Client: The target is a nuclear transport factor 2 family protein from Chromatiaceae: MSNHPLALVERYLDALQDHDYDRARHCLADRDFHYESPIGSYDSADEFVRFVALSGGILQRIERRHCFVDGDHVCHWLVLVTQLSEHLATAAVQWAQVRAGRIARIELLFDAHRYRLLFPENASDA

The starting design is a 65-residue minibinder: MVDEKRKEFLKKFLADDEPTDEELEEFAEILEENPGFAFWIPAGGLPPKQLYKMLKYLVEKKKRQ

Predicted starting complex, target first:
Amino acid sequence: MSNHPLALVERYLDALQDHDYDRARHCLADRDFHYESPIGSYDSADEFVRFVALSGGILQRIERRHCFVDGDHVCHWLVLVTQLSEHLATAAVQWAQVRAGRIARIELLFDAHRYRLLFPENASDA
Amino acid sequence: MVDEKRKEFLKKFLADDEPTDEELEEFAEILEENPGFAFWIPAGGLPPKQLYKMLKYLVEKKKRQ
């Protein structure tokens, strides 16, 4: 009962790792969904999952180092491993907010310093 | 040498921009030199047209060095 938000977010992460984008989509809110990272954002779950499906072959494994739950808020310390960089494991923190049994908001945080150095005109924190 | 996995991903992901084989080779080389792209694309939310523009920019920058 108290772990319903955690179980939902874990199902979402499992779906991404398994490349099951229909299952991933069913974890996300139909309305008022938001995804945000240091590099980009989406306000539509359909558009977000379409993007993830297009890019998703790149993702090999999602390691869950730690998880913290506070009511409807679920925060994961993740290590993301991709097929294109076998030697790169990238740490990220994912903050998910659950609403009415669906994930309504995802904020993914990671070090974007290298990105901003390569593309200074795209920096959003100026 | 440039890994075929990177070229195959780029060919599919950037299909609408119709990159040439030479461009695919150059783009794949950029990805190999900048492993963060393998993370920024799926996690960061970079759409194909934006990635194409960024890779073209970086290829041109590399040629000027």

How does it sit on the target?

Consultant: It has no reliably predicted placement, so its contacts are unknown. All structures and binding effects here are computed, and experiments might show something different. Each design is compared with the baseline, the best one so far.

Client: What does W to R at position 40, in the binder's third helix, do?

Consultant: Predicted binding is reduced. Neither version settles into a dependable position, so contacts cannot explain the cost of trading an aromatic ring for a positive charge.

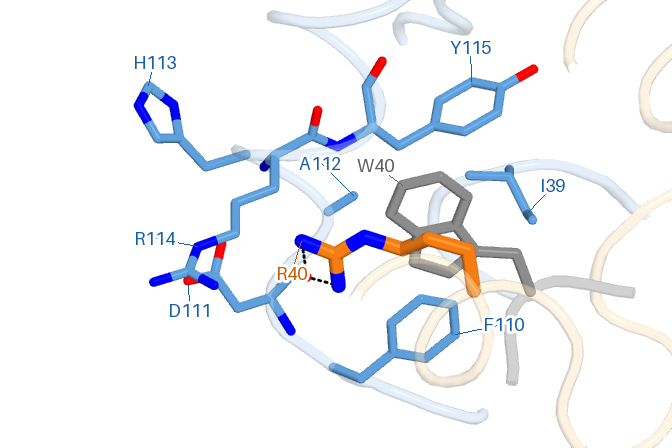
W to R at position 40, with the old side chain gray, the new one orange and target residues, including I39, R114 and Y115, blue. Dashes in these pictures mark polar contacts in a single prediction; the discussion ignores those that don't recur across predictions.

Client: And N to Y at position 34, in the loop before that helix?

Consultant: This design is expected to be a weaker binder than the start. Its placement stays uncertain, so neither side chain can be assigned a partner.

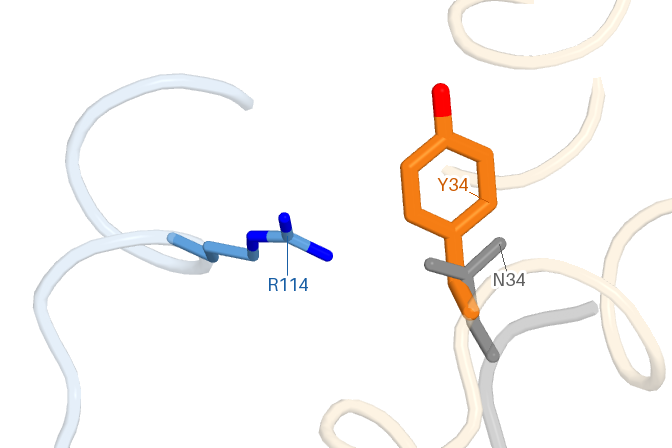
N to Y at position 34 near target R114, with the old binder laid onto the new pose.

Client: What about G to K at position 45, in the loop after the helix?

Consultant: The mutation reduces predicted binding, and the start remains the baseline. Lysine may restrict a turn that glycine allows, but without a trustworthy pose that is a guess.

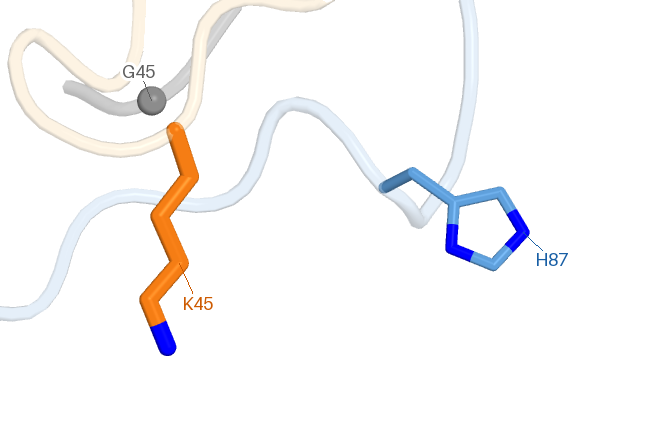
G to K at position 45 near target H87, with the old binder laid onto the new pose.

Client: How does G to E at position 36, in the third helix, fare?

Consultant: Predicted binding is greatly improved, and this becomes the baseline. The binder now takes a definite position, with E36 lying against target R114 and forming a salt bridge to it. The charge pair probably anchors the helix, and glutamate also favors helical structure more than glycine does.

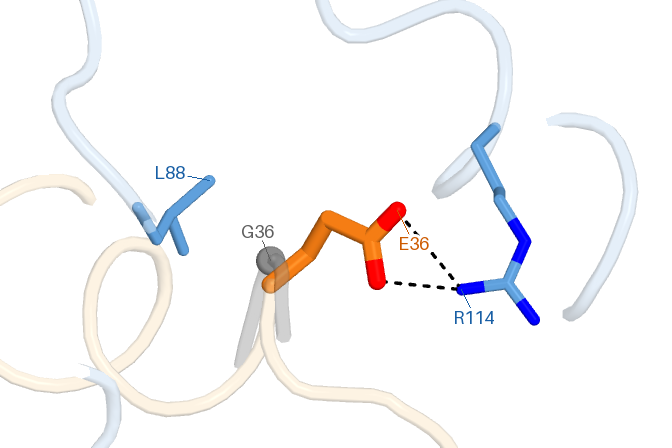
G to E at position 36, with target L88 and R114.

Client: Its neighbor F37 rests against target F119. What happens with F to D at position 37?

Consultant: A weaker binder is expected, so F37 stays. Aspartate only grazes target R114, and the binder shifts. Its F13 leaves target F51, L54 and S55 for G57, while its F9 picks up target G57 and Q83. A charged group is probably a poor match for the nonpolar surface around target F119.

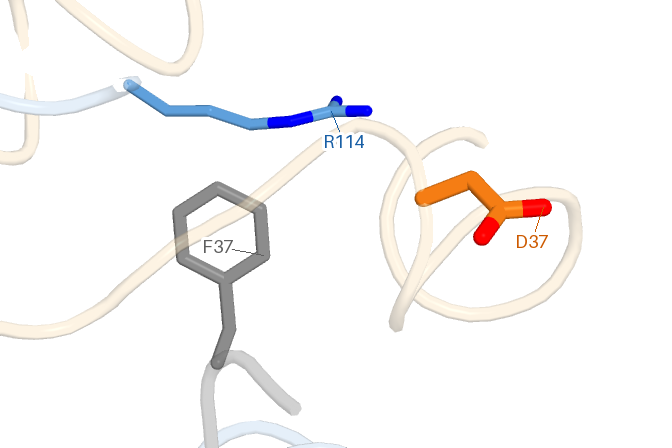
F to D at position 37 near target R114, with the old binder laid onto the new pose.

Client: Binder E36 pairs with target R114. What about E to K at position 36?

Consultant: Predicted binding is greatly reduced, and the binder can no longer be placed with confidence. Lysine suits a helix but would bring a positive charge beside arginine, which suggests that glutamate's benefit comes largely from its charge.

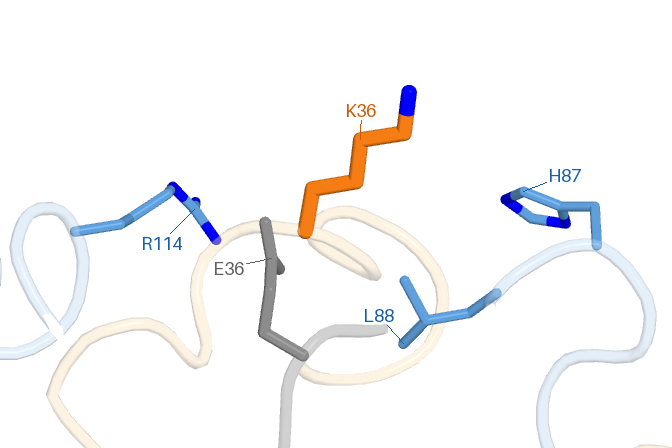
E to K at position 36, with the variant laid onto the earlier pose beside target H87, L88 and R114.

Client: In the third helix, P42 contacts target S55 and I58. What does P to F at position 42 give?

Consultant: It is expected to be a stronger binder and becomes the baseline, keeping E36. Phenylalanine retains both contacts and adds target V52, G56 and L59, while binder R6 gains target S85. The ring likely fills a mostly nonpolar patch more completely, and removing proline may also ease the helix.

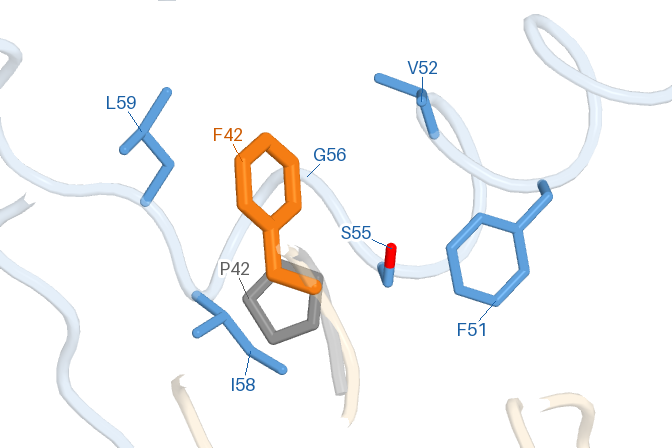
P to F at position 42, with target V52, S55, G56, I58 and L59.

Client: E36 now lies against target L88 as well as R114. What about E to D at position 36?

Consultant: Predicted binding is essentially unchanged, so E36 stays. The shorter aspartate loses the packing on both residues but keeps the salt bridge, and binder F37 gains target L118. Taken with glycine and lysine, this points to negative charge mattering more than length.

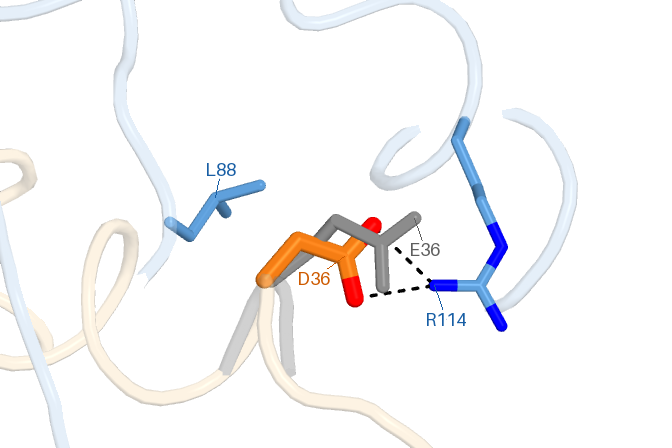
E to D at position 36, with target L88 and R114.

Client: Binder P47, in a loop, just brushes target Y42 and F51. How does P to I at position 47 do?

Consultant: The design is expected to be a much weaker binder. Isoleucine settles against target F51, but binder L46 loses target I39, binder R6 loses target S85, and binder F37 trades target F119 for L118. Proline's rigidity may shape the loop so that other residues meet their partners.

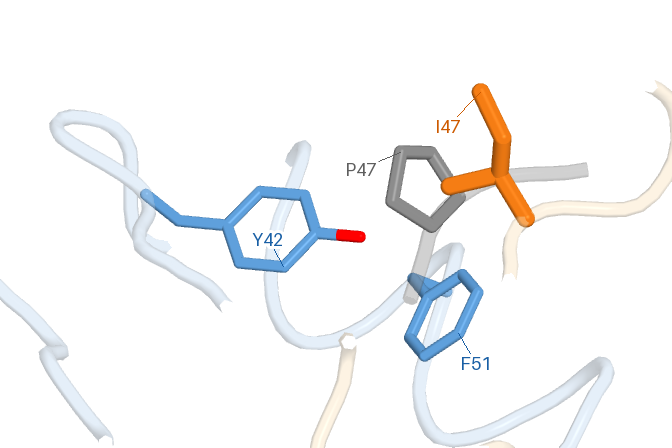
P to I at position 47, with target Y42 and F51.

Client: Back to the binder ring that meets target F119: F to V at position 37?

Consultant: Predicted binding stays about the same, and the baseline keeps F37. Valine makes no consistent target contact, and binder Y57 also loses target F119. The ring's contact therefore seems dispensable, so aspartate's cost probably came from something else, such as its charge.

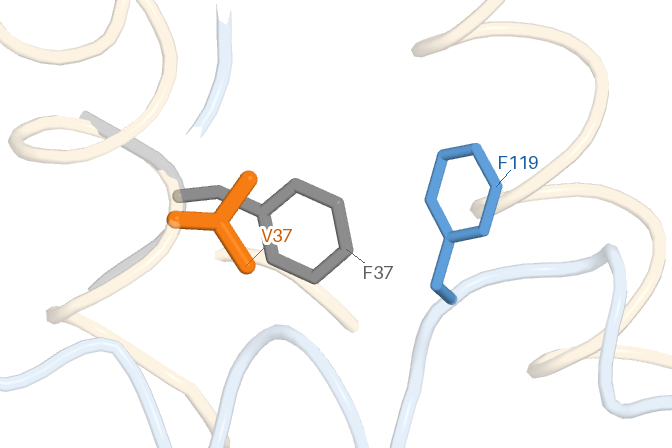
F to V at position 37, with target F119.

Client: In the first helix, F9 sits against target I58 and L84. What comes of F to L at position 9?

Consultant: There is a large reduction in predicted binding. Leucine keeps target L84 but touches G57 instead of I58. Binder F42 also loses target I58, and several other contacts rearrange. The larger, flat ring is probably needed to span those two nonpolar target residues and keep the binder seated.

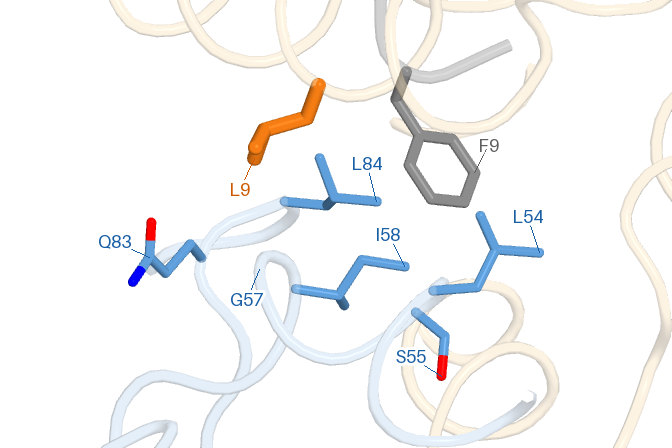
F to L at position 9, with target residues including G57, I58 and L84.

Client: M54, in the binder's fourth helix, contacts target Y115 and F119. What about M to F at position 54?

Consultant: That leaves predicted binding about level, so M54 stays. Phenylalanine touches the same aromatic pair, and binder L31 gains target L84. Either hydrophobic side chain appears to cover this surface adequately.

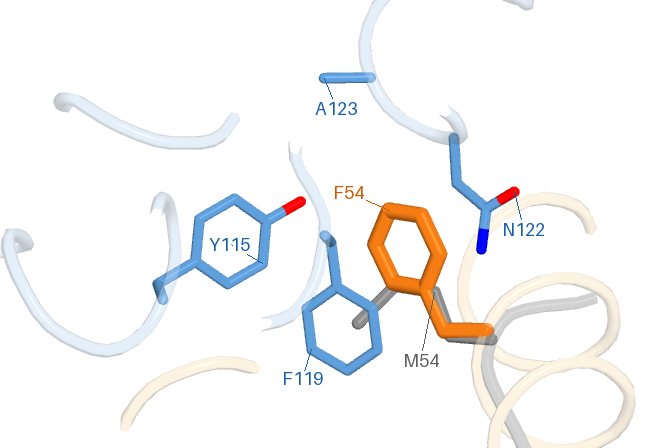
M to F at position 54, with target Y115, F119, N122 and A123.

Client: E32, in the second helix, makes only glancing contact with target S85. What does E to L at position 32 do?

Consultant: Predicted binding is improved, and L32 joins E36 and F42 in the baseline. Leucine also just skims target S85, while binder L31 gains target L84 and binder R6 loses target S85. The contacts don't readily explain the result, since the previous design gains the same L31 contact without benefit.

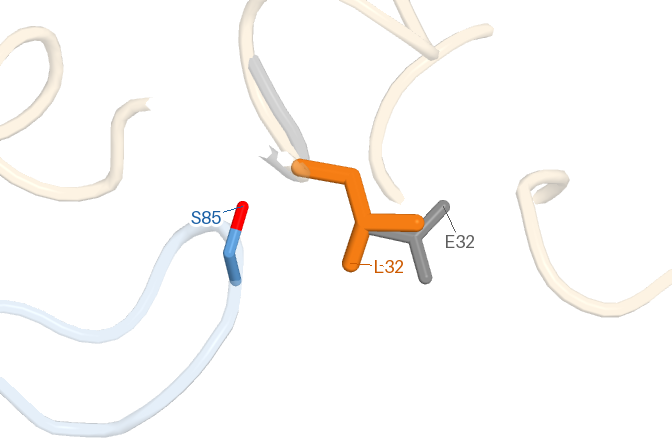
E to L at position 32, with target S85.

Client: R6, in the first helix, leans on target L84. How about R to Y at position 6?

Consultant: A far weaker binder is expected. Tyrosine still touches target L84, but binder F9 loses that residue and gains target S55. Binder L31 loses its backbone hydrogen bond to target S85, and binder P35 moves from target E86 to L88. The rigid ring may disturb a fit along this target loop that flexible arginine allows.

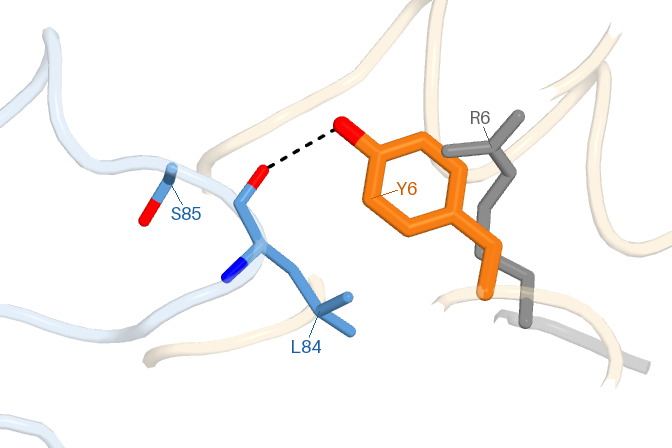
R to Y at position 6, with target L84 and S85.

Client: On the same helix, F13 covers target F51, L54 and S55. What follows from F to N at position 13?

Consultant: Predicted binding is sharply reduced. Asparagine hardly reaches target L54 and S55. Despite some new contacts elsewhere, binder I41 loses target I58, and binder L31 loses its hydrogen bond to target S85. A small polar side chain probably cannot replace the ring on this largely hydrophobic helix face.

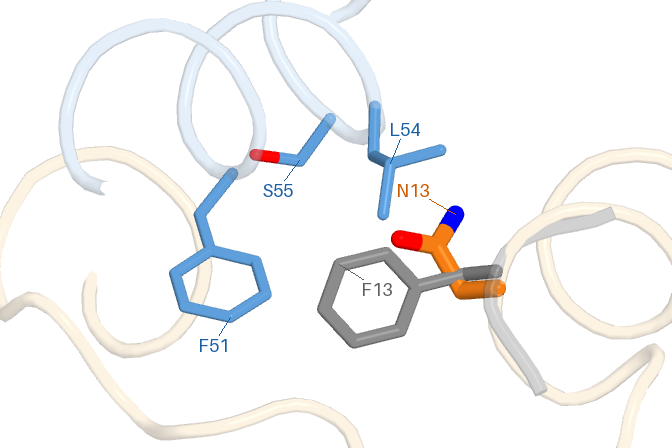
F to N at position 13, with target F51, L54 and S55.

Client: With binder F37 still against target F119, what about F to L at position 37?

Consultant: Predicted binding is practically unchanged, and the baseline stands. Leucine keeps that contact, and binder W40 and L58 gain target F119 and L118, respectively. Binder N34 loses its hydrogen bond to target R114, and binder F42 loses target V52. The position seems to accept nonpolar side chains of several sizes.

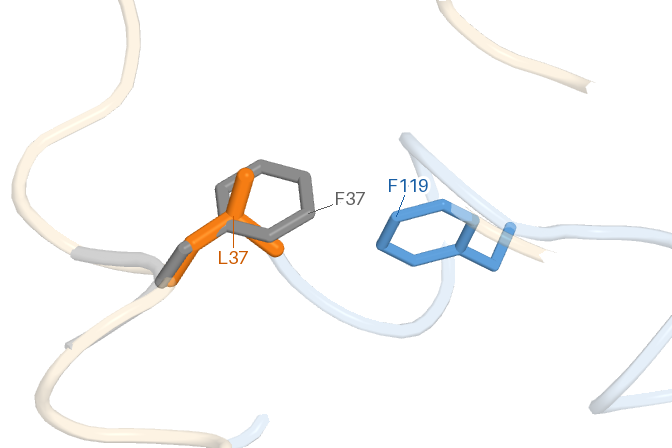
F to L at position 37, with target F119.

Client: Which design is best overall?

Consultant: The one combining G to E at position 36, P to F at position 42 and E to L at position 32. It has a confidently modelled interface and is expected to be a much stronger binder than the start.

Its sequence is: MVDEKRKEFLKKFLADDEPTDEELEEFAEILLENPEFAFWIFAGGLPPKQLYKMLKYLVEKKKRQ

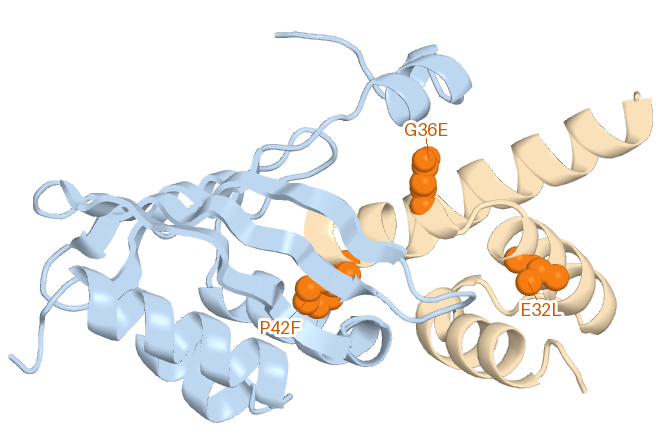
The whole final complex, with the target pale blue, the binder pale orange and side chains that differ from the start as orange spheres.

Client: So what does this target want from a binder?

Consultant: The predictions favor a negative charge, E or D, at binder position 36 to pair with target R114. They also favor phenylalanines at 9, 13 and 42, which together cover the target's stretch from F51 to L59 and its L84. Leucine is preferred to glutamate at 32, for unclear reasons. Near target F119 there is more freedom, with F, L or V serving at binder position 37 and M or F at 54.

In the final model, binder W40 lies against target I39, R114, Y115 and L118. Binder N34 hydrogen-bonds to target R114, and the backbone of binder residues 43 to 45 bonds to target Y35, S37, G40 and Y42. Keeping W40, N34 and G45 is favored, though their replacements are compared only where the pose is uncertain. Binder F39 meets target L80, T90 and F110, but no mutation tests it.

The predictions argue against lysine at 36, aspartate at 37, tyrosine in place of R6, and shrinking the rings at 9 and 13. They also favor keeping binder P47, even though it scarcely touches the target.